# Sequence changes in an antibody Fv against a Clostridium LysR-type protein

The target is an HTH lysR-type domain-containing protein from Clostridium, possibly just one domain of it.

Target sequence: MTLQQLKYVIEVAERGSMSVAAKSLFIAQPSLSNAIKELEKEIKINIFIRSNKGIRISSEGREFLGYAKQVIKQVLKIWYKPRI

Starting Fv: VH: EVQLVESGGGLVQPGGSLRLSCAASGFSVLEPYMHWVRQAPGKGLEWVASINIDDGDTSYADSVKGRFTISADTSKNTAYLQMNSLRAEDTAVYYCARDRLHIDGSGLSPAMDYWGQGTLVTVSS VL: DIQMTQSPSSLSASVGDRVTITCRASQSIGNYLAWYQQKPGSAPSLLIYSASTLQSGVPSRFSGSRSGTDFTLTISSLQPEDFATYYCQQYFNPSGPTFGQGTKVEIK

Predicted complex (target, then binder):
């Protein structure tokens, strides 16, 4: 599990679309899809579910997304600590 | 797509005040920093102030400390720069900017990917 | 404060020329350096981050490199749309980033 995979999951969740998220991330959509698929395989959770109204987040995916956001927020706080 | 639009610039006398606004759209929780960067006519870029909208941490350039206040209203997706005790040297185009978080092999690499169009502040008698 | 010293302050070049711009940091900043392009009447746009990584959509004629505290932006074959002012920026201190003075690239 990588920080990049967490960033990808968050972006797809916020955009609600794999193609919009891929454009926003400046990567090919197959690359984004594969990275998320690898994460889902590793954690044994289907984070996203396709629907006729776009991508939906599973209940397990919603819980995971909450933790993923907190991990990224804490990493950013460490990064932005003053370097004096 | 992320869009930033500045407003509130204008002509003001020395010692006066202005409040600049930066309306933002399309932001992610991963992009918590907003910046003000100014450019005096014919001059280079000068960083002015930054805010982390998640925890409210602020930082200022020495040239503006005590006179300028950066703030944000997350419910309106808007950042503000309150400028008090304005001087002629504060005359500039004021840009708002936001980081985009890049993750590479060396870790996190934030850079100012998103810039507004700028708003002109003129401080003159 | 970390000072960024750019050189030259301006240069004249022709389409097709190889252009090199340098930026020196007053202390070690690792690879925490970005390059921006600014055209007249427009906001800056990001070209390069992490010293050498091209922003998405930036033409491959742009490249960045580092040697210690010296950083170089190179345009391998100057195009008409590349006549602009270029700025380096350190973000080693993200709570206090600083810019170089700028380099104006003009038509010869």
């Amino acid at each position: 599990m990588t920080l990049q995979q967490l960033k990808y999951v968050i972006e797809v969740a916020e955009r609600g679309s794999m193609s919009v998220a891929a454009k926003s991330l400046f990567i090919a959509q197959p690359s984004l899809s594969n990275a998320i698929k690898e994460l889902e395989k590793e954690i044994k959770i289907n984070i996203f579910i396709r629907s006729n109204k776009g991508i939906r987040i599973s209940s397990e995916g919603r819980e995971f997304l909450g933790y993923a956001k907190q991990v990224i927020k804490q990493v950013l706080k460490i990064w932005y600590k003053p370097r004096i | 797509e992320v869009q930033l639009v500045e407003s509130g610039g204008g002509l003001v006398q020395p010692g006066g005040s202005l409040r600049l606004s930066c309306a933002a759209s399309g932001f992610s929780v991963l992009e918590p920093y907003m910046h003000w960067v100014r450019q005096a006519p014919g001059k280079g870029l000068e960083w002015v102030a930054s805010i982390n909208i998640d925890d409210g941490d602020t930082s200022y350039a020495d040239s503006v400390k005590g006179r300028f206040t950066i703030s944000a209203d997350t419910s309106k997706n808007t950042a503000y720069l309150q400028m008090n005790s304005l001087r002629a040297e504060d005359t500039a185009v004021y840009y708002c900017a936001r980081d985009r978080l890049h993750i590479d092999g060396s870790g996190l690499s934030p850079a100012m990917d998103y810039w507004g169009q700028g708003t002109l502040v003129t401080v003159s008698s | 404060d970390i000072q960024m010293t750019q050189s030259p302050s301006s240069l004249s070049a022709s389409v097709g020329d190889r252009v090199t711009i340098t930026c020196r940091a007053s202390q070690s900043i690792g690879n925490y350096l970005a390059w921006y392009q600014q055209k007249p009447g427009s906001a800056p746009s990001l070209l390069i981050y992490s010293a050498s990584t091209l922003q998405s959509g930036v033409p491959s004629r742009f490249s960045g490199s580092r040697s210690g505290t010296d950083f170089t932006l190179t345009i391998s074959s100057l195009q008409p749309e590349d006549f602009a002012t270029y700025y380096c920026q350190q973000y080693f201190n993200p709570s206090g980033p600083t810019f170089g003075q700028g380099t104006k690239v003009e038509i010869k």

The site to keep in view is mostly helical. One stretch of the target includes Leu3, Gln4, Lys7, Ile10, Glu14 and Arg15, and another includes Lys69, Ile72, Lys73, Val75, Leu76, Trp79, Tyr80 and Arg83. Target Phe26 and Ile84 lie in loops.

Both the structures and the effect of each change are inferred by computation, not measured. Antibody residues are numbered sequentially along each chain. Every mutant is made from, and compared with, the parent sequence, meaning the best design so far.

## Heavy-chain Leu30→Phe and His102→Arg, light-chain Phe92→Tyr and Asn93→Asp

Together, these changes in CDR-H1, CDR-H3 and CDR-L3 compromise predicted affinity for the target. They enlarge a hydrophobic side chain, add a hydroxyl and introduce two opposite charges. Neither the starting Fv nor the mutant docks convincingly, so contacts cannot explain the loss.

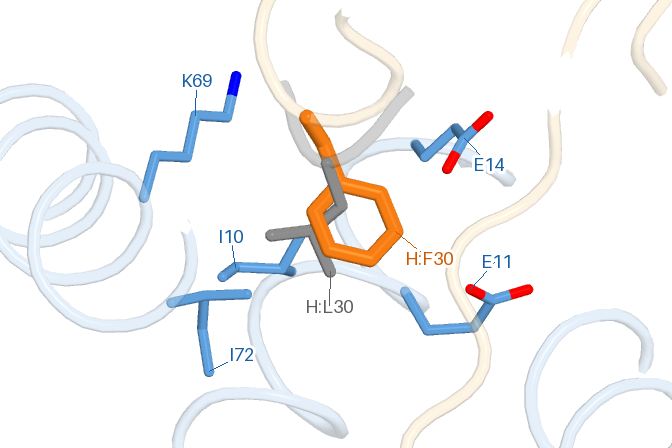
Heavy-chain Leu30→Phe, with the old binder laid onto the new pose, the old side chain gray, the new one orange, and target Ile10, Glu11, Glu14, Lys69 and Ile72 blue. Each close-up shows one of several predicted models, with close polar atoms joined by dashes; the text goes by what most predictions agree on, which may be fewer bonds.

## Heavy-chain Val29→Gln and Leu101→Trp, light-chain Tyr32→Val and Phe92→Asp

The modelled interaction made by this mutant loses strength against the parent sequence. CDR-H1 becomes more polar, CDR-H3 gains a bulky indole, and CDR-L1 and CDR-L3 each give up an aromatic ring. The pose is still uncertain, and no single change can take the blame.

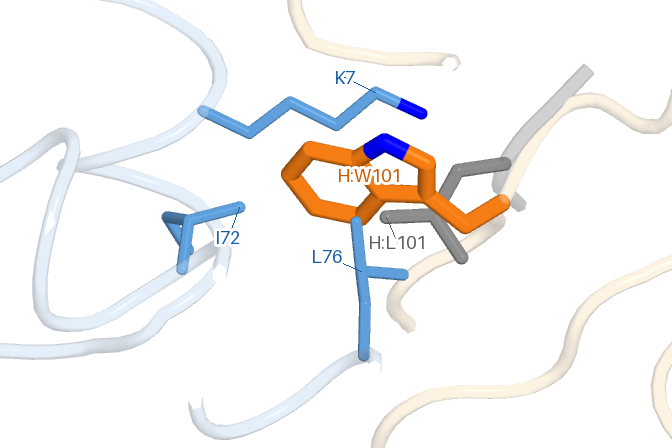
Heavy-chain Leu101→Trp with target Lys7, Ile72 and Leu76.

## Heavy-chain Leu30→Phe

Under Leu30→Phe alone, predicted binding is essentially unaffected, and leucine stays. There is no reliable pose to inspect, but CDR-H1 appears to tolerate the ring. The first mutant's loss therefore probably involves its other changes or their combination.

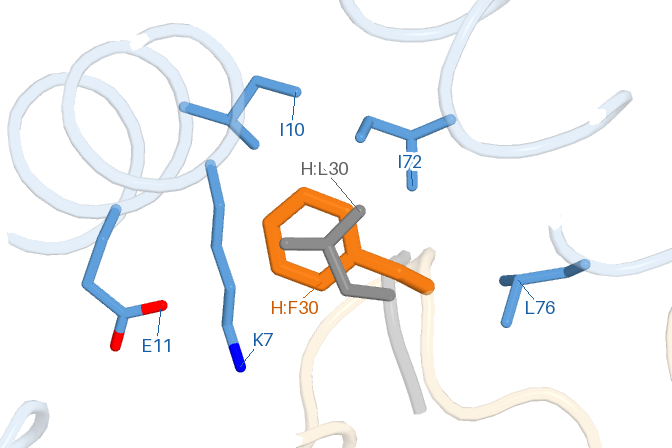
Heavy-chain Leu30→Phe with target Lys7, Ile10, Glu11, Ile72 and Leu76.

## Heavy-chain Asp99→Val, His102→Thr and Asp113→Glu, light-chain Asn93→Asp

This set of changes lowers the computed affinity. It removes an acid from one end of CDR-H3, lengthens the acid at the other, shrinks a residue between them and adds a charge to CDR-L3. Residues at a loop's base often influence its shape, but with the docking unresolved, the cause remains open.

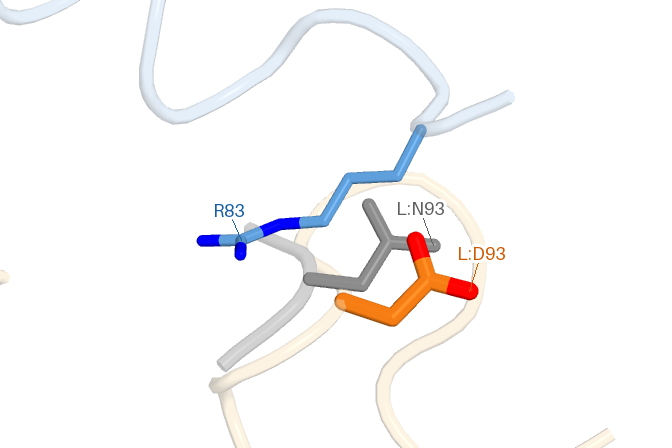
Light-chain Asn93→Asp with target Arg83, the old binder superimposed on the new pose.

## Heavy-chain Pro32→Arg

The interaction made by the Pro32→Arg mutant is predicted to be weaker than that of the parent sequence. A residue that constrains the CDR-H1 backbone gives way to a long, flexible cation. Either the lost rigidity or the charge could matter, and there are no dependable contacts to decide between them.

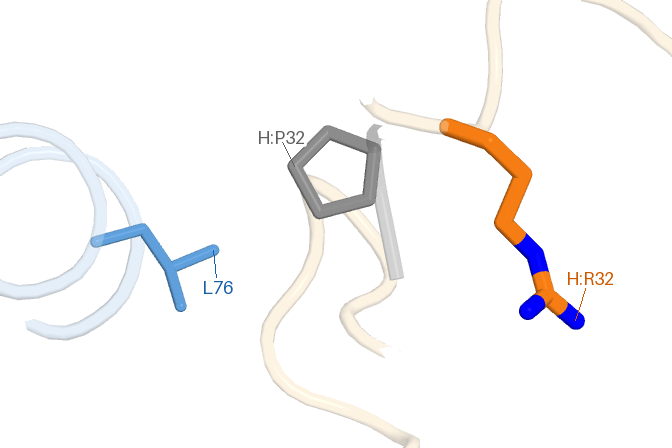
Heavy-chain Pro32→Arg with target Leu76.

## Light-chain Pro94→Met

With Pro94→Met, modelled binding is about the same, so proline is retained. Methionine keeps a nonpolar side chain in CDR-L3 while freeing the backbone. Since neither Fv settles into a clear pose, this says little about what the position needs in a formed interface.

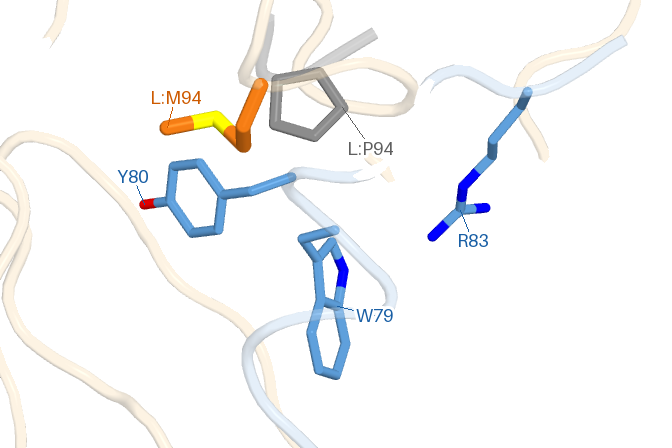
Light-chain Pro94→Met with target Trp79, Tyr80 and Arg83.

## Light-chain Phe92→Gln

The Phe92→Gln change spares predicted affinity without improving it. Exchanging this CDR-L3 ring for a polar amide leaves the docking undefined, and the starting Fv remains the parent sequence.

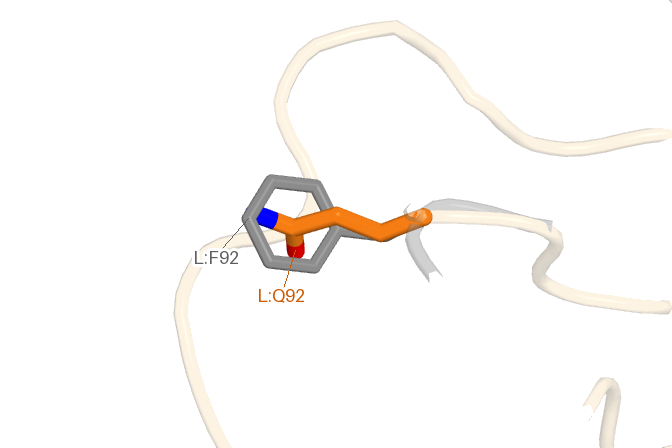
Light-chain Phe92→Gln, with the old binder laid onto the new pose and no target residue near enough to draw.

## Heavy-chain Ser109→Ile

The computed interaction of the Ser109→Ile mutant gains strength over the parent sequence, and the change is carried forward. We now have a pose worth reading, although Ile109 itself, in CDR-H3, only grazes target Trp79.

Its neighbours do more. Heavy-chain Leu108 lies against target Leu3, Val75 and Leu76, and heavy-chain Pro110 against target Trp79 and Tyr80. Replacing a small hydroxyl-bearing residue with a β-branched hydrocarbon may favor a loop shape that presents these residues to the hydrophobic face of the helix.

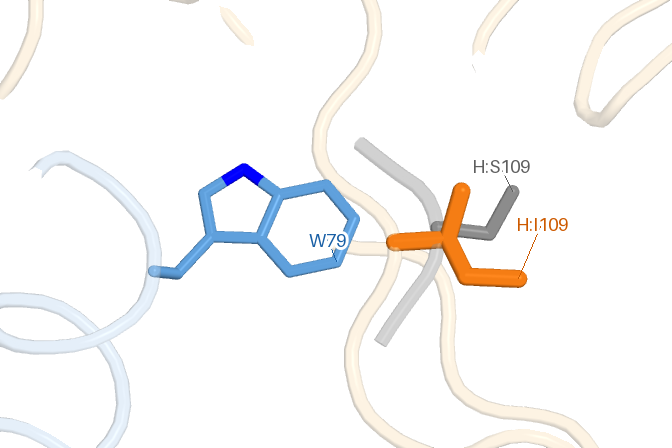
Heavy-chain Ser109→Ile with target Trp79.

## Heavy-chain Pro110→Phe

Under Pro110→Phe, predicted binding is worse, and the change is set aside. The proline rests on target Trp79 and Tyr80, whereas the mutant can no longer be placed with confidence. Phenylalanine is chemically a reasonable partner for those rings, so the likelier difficulty is accommodating its bulk or freer backbone among the present neighbours.

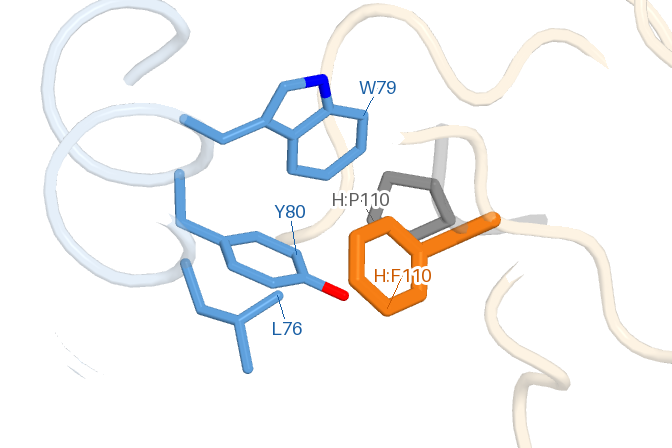
Heavy-chain Pro110→Phe with target Leu76, Trp79 and Tyr80.

## Heavy-chain Leu30→Ile, Leu101→Phe and Pro110→Gly, light-chain Tyr91→Met

These changes reduce the expected affinity, and none is kept. Heavy-chain Ile30 holds on to target Ile10 and Ile72 and adds Lys7. Heavy-chain Phe101 extends from target Leu76 to Trp79 and Tyr80, with a backbone hydrogen bond to Lys7. Heavy-chain Arg100 picks up target Leu25, and target Leu3 passes from heavy-chain Leu108 to Ile103.

Against that, heavy-chain Gly110 scarcely reaches target Trp79, where proline covers both Trp79 and Tyr80. Light-chain Met91 trades the tyrosine's packing on target Trp79 for a backbone hydrogen bond to Arg83. Lost packing and a looser CDR-H3 may outweigh the new contacts, though the four changes cannot be separated.

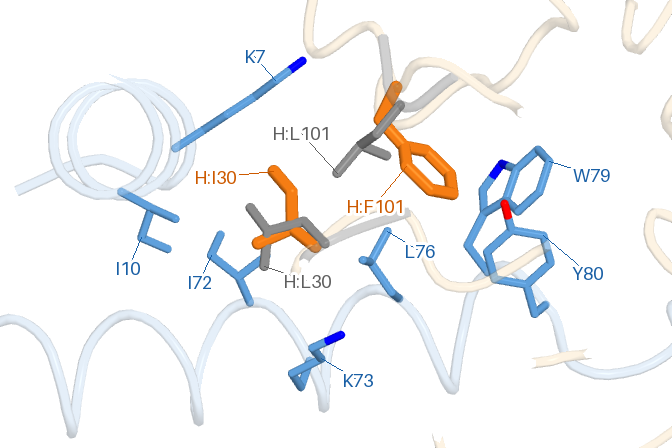
Heavy-chain Leu30→Ile and Leu101→Phe with target Lys7, Ile10, Ile72, Lys73, Leu76, Trp79 and Tyr80.

## Heavy-chain Leu108→Met and Pro110→Phe, light-chain Tyr91→Leu and Phe92→Tyr

This mutant makes a stronger predicted interaction and becomes the parent sequence. Heavy-chain Met108 keeps target Leu3, Val75 and Leu76, adds Trp79, and forms backbone hydrogen bonds to Trp79 and Tyr80. Heavy-chain Phe110 sits against target Leu76 and Tyr80, with a backbone hydrogen bond to the latter. Meanwhile, heavy-chain Tyr33 and Asp99 let go of target Tyr80, and heavy-chain Ile103 gains a backbone hydrogen bond to target Gln4.

Light-chain Leu91 gives up the tyrosine's packing on target Trp79 and just brushes Tyr80. Light-chain Tyr92 stays against target Arg83 but loses the backbone hydrogen bond, while light-chain Tyr32 gains hydrogen bonds to target Trp79 and Arg83.

Notice that Pro110→Phe, unfavorable alone, belongs to a favorable combination here. Perhaps the smaller residue at light-chain 91 lets the aromatic groups rearrange, but no mutant tests that pairing by itself.

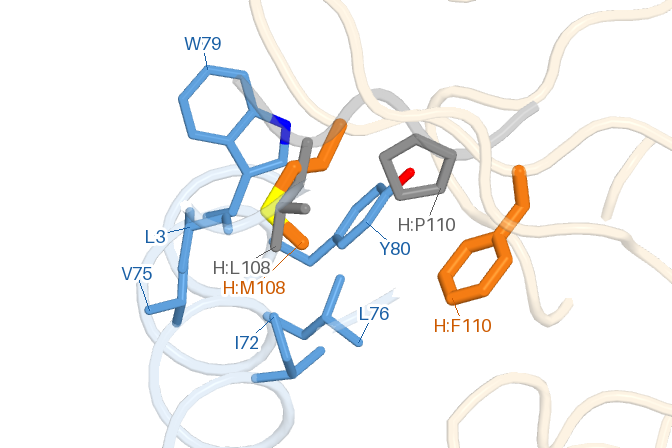
Heavy-chain Leu108→Met and Pro110→Phe with target Leu3, Ile72, Val75, Leu76, Trp79 and Tyr80.

## Heavy-chain Ala111→Ile

With Ala111→Ile, computed binding is far better, and the change joins the parent sequence. Neither residue makes a lasting contact with the target from this CDR-H3 position. The gains appear elsewhere: heavy-chain Ile103 reaches target Ile72, light-chain Asn93 meets target Ile84, and light-chain Tyr92 recovers the backbone hydrogen bond to target Arg83.

The effect therefore looks indirect. A plausible reading is that the larger side chain fills space within the Fv, bracing CDR-H3 and the adjacent CDR-L3 in positions that suit the target.

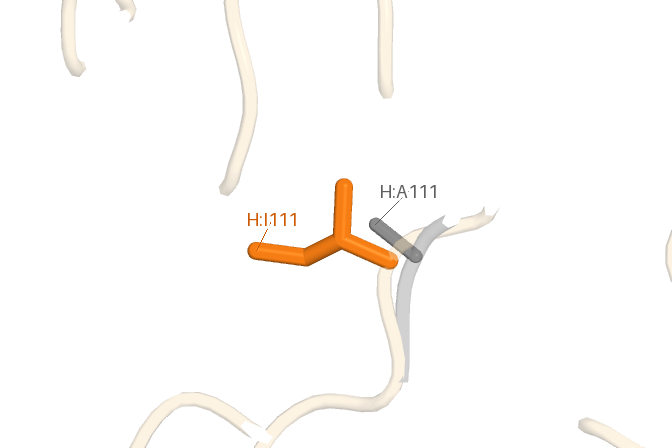
Heavy-chain Ala111→Ile, with no target residue close enough to show.

## Light-chain Ser95→Gly

The Ser95→Gly change leaves predicted affinity about where it is, so serine stays. In CDR-L3, the serine leans on target Ile84, while glycine has no persistent partner. That small contact at the target's very end seems dispensable.

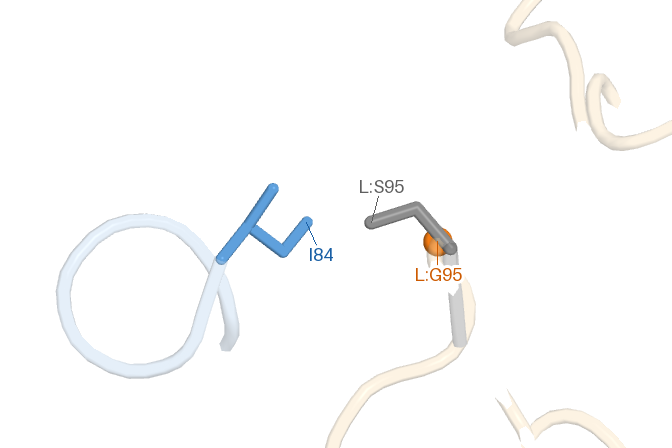
Light-chain Ser95→Gly with target Ile84.

## Light-chain Pro94→Gly

The modelled interaction of the Pro94→Gly mutant loses a great deal of strength against the parent sequence. Proline packs against target Tyr80, whereas glycine makes only glancing contact with Ile84. The damage spreads along CDR-L3: light-chain Tyr92 loses its backbone hydrogen bond to target Arg83, and light-chain Asn93 comes off target Ile84.

Glycine removes both a nonpolar surface and a backbone restraint, and either could contribute. Methionine's earlier neutrality, albeit in a poorly docked background, cautions against concluding that only proline will do.

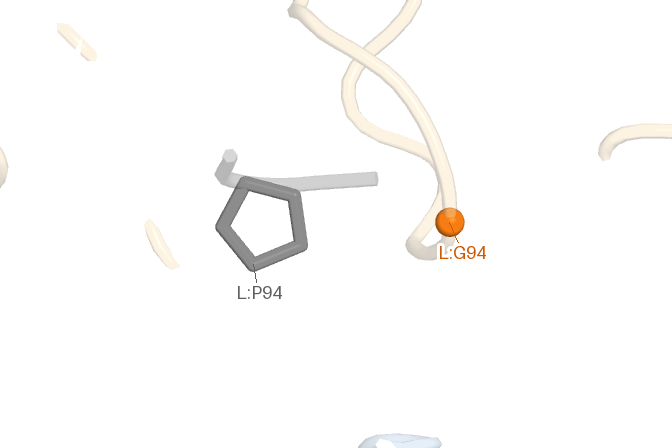
Light-chain Pro94→Gly, with the old binder overlaid on the new pose and no target residue within drawing range.

## Heavy-chain Ser106→Ala

Under Ser106→Ala, expected binding is little altered, and the parent sequence stands. Both residues merely skim target Trp79 from CDR-H3, suggesting that the hydroxyl contributes little.

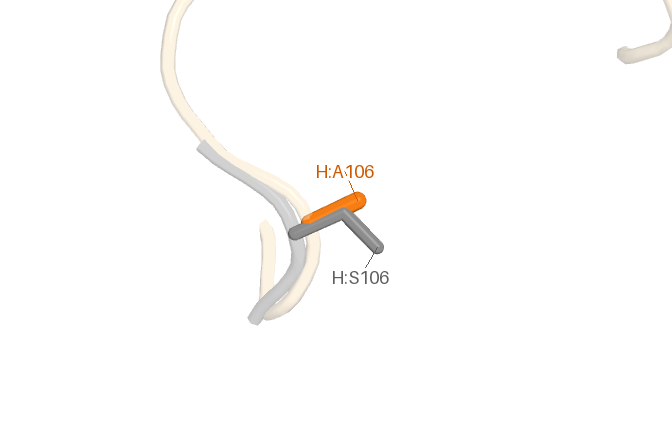
Heavy-chain Ser106→Ala, with no target residue near enough to draw.

## Light-chain Tyr92→Gln

The Tyr92→Gln change compromises predicted affinity and is not kept. Glutamine still lies against target Arg83, but the backbone hydrogen bond disappears, and new packing between light-chain Tyr32 and target Trp79 evidently does not compensate.

An aromatic ring offers arginine a broad surface and may help hold the CDR-L3 backbone in register. Glutamine is neutral at this position in the starting Fv, perhaps because there is no settled interface there to disturb.

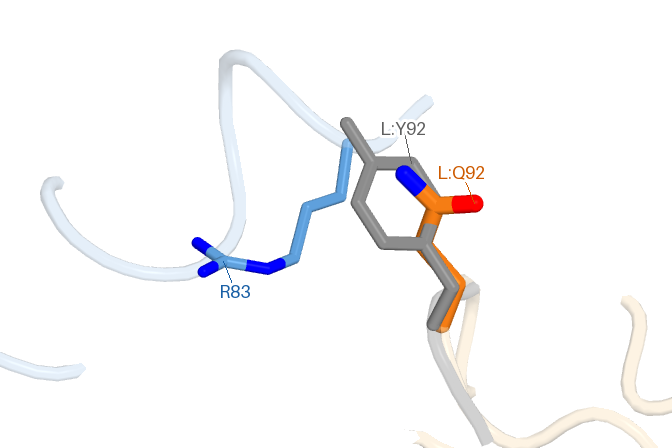
Light-chain Tyr92→Gln with target Arg83.

## Heavy-chain Met108→Leu

The Met108→Leu mutant roughly keeps the computed interaction strength of the parent sequence, and methionine is retained. Leucine covers the same target residues, Val75, Leu76 and Trp79, preserves the backbone hydrogen bond to Tyr80 and adds one to Trp79. Either hydrophobic side chain appears to serve, which suggests that methionine is not the essential part of the combination that introduced it.

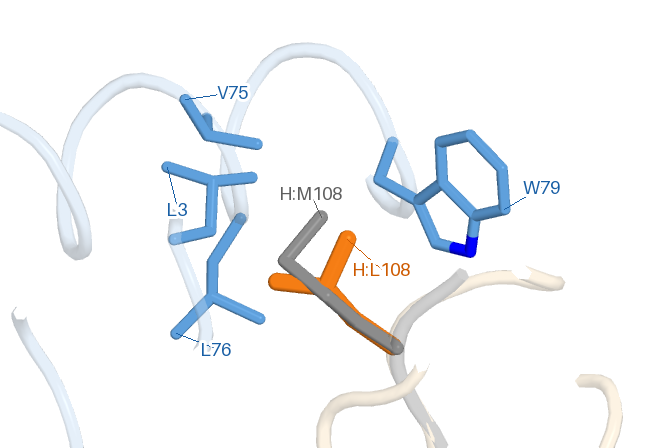
Heavy-chain Met108→Leu with target Leu3, Val75, Leu76 and Trp79.

## The final design

The best design overall carries heavy-chain Leu108→Met, Ser109→Ile, Pro110→Phe and Ala111→Ile, with light-chain Tyr91→Leu and Phe92→Tyr. Its predicted binding is far better than that of the starting Fv, and its interface is confidently modelled.

Final Fv: VH: EVQLVESGGGLVQPGGSLRLSCAASGFSVLEPYMHWVRQAPGKGLEWVASINIDDGDTSYADSVKGRFTISADTSKNTAYLQMNSLRAEDTAVYYCARDRLHIDGSGMIFIMDYWGQGTLVTVSS VL: DIQMTQSPSSLSASVGDRVTITCRASQSIGNYLAWYQQKPGSAPSLLIYSASTLQSGVPSRFSGSRSGTDFTLTISSLQPEDFATYYCQQLYNPSGPTFGQGTKVEIK

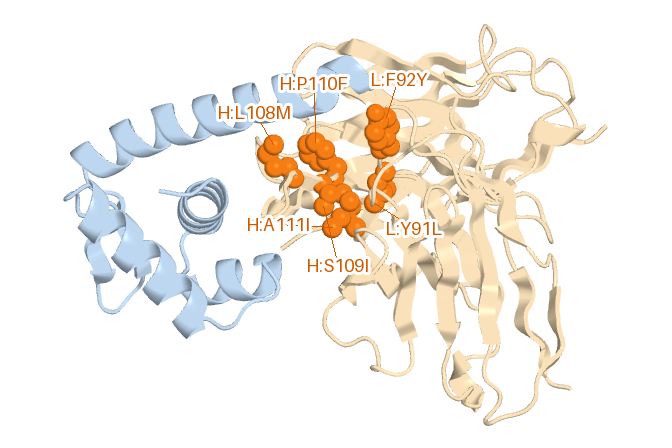
The whole final complex, with the target pale blue, the binder pale orange and side chains that differ from the start as orange spheres.

## What this target wants from a binder

The predictions favor a hydrophobic CDR-H3 laid across the target's helices. Heavy-chain 108 takes methionine or leucine against target Val75, Leu76 and Trp79. Phenylalanine at heavy-chain 110 covers target Leu76 and Tyr80, but is favored only alongside other changes. Aliphatic heavy-chain Leu101 and Ile103 extend the patch to target Leu3, Gln4, Lys7 and Ile72. Isoleucine is favored at heavy-chain 109 and especially 111, apparently as support for the loop.

In the light chain, the models favor an aromatic residue at 92 against target Arg83 and proline at 94 against target Tyr80, with light-chain Tyr32 hydrogen-bonding to target Trp79. Around the rim, heavy-chain Leu30 supplies a nonpolar contact with target Ile10, Ile72 and Lys73, and heavy-chain Gly26, Ser28 and Val29 provide hydrogen bonds to target Glu14 and Arg15. Heavy-chain Arg100 and light-chain Ser56 meet target Phe26. These rim contacts are largely untested individually.

Heavy-chain 106 and light-chain 95 tolerate smaller residues. The predictions argue against glycine at light-chain 94, glutamine at light-chain 92 once the interface has formed, and an isolated Pro110→Phe in the heavy chain. Arginine at heavy-chain 32 is also disfavored, at least in the starting background.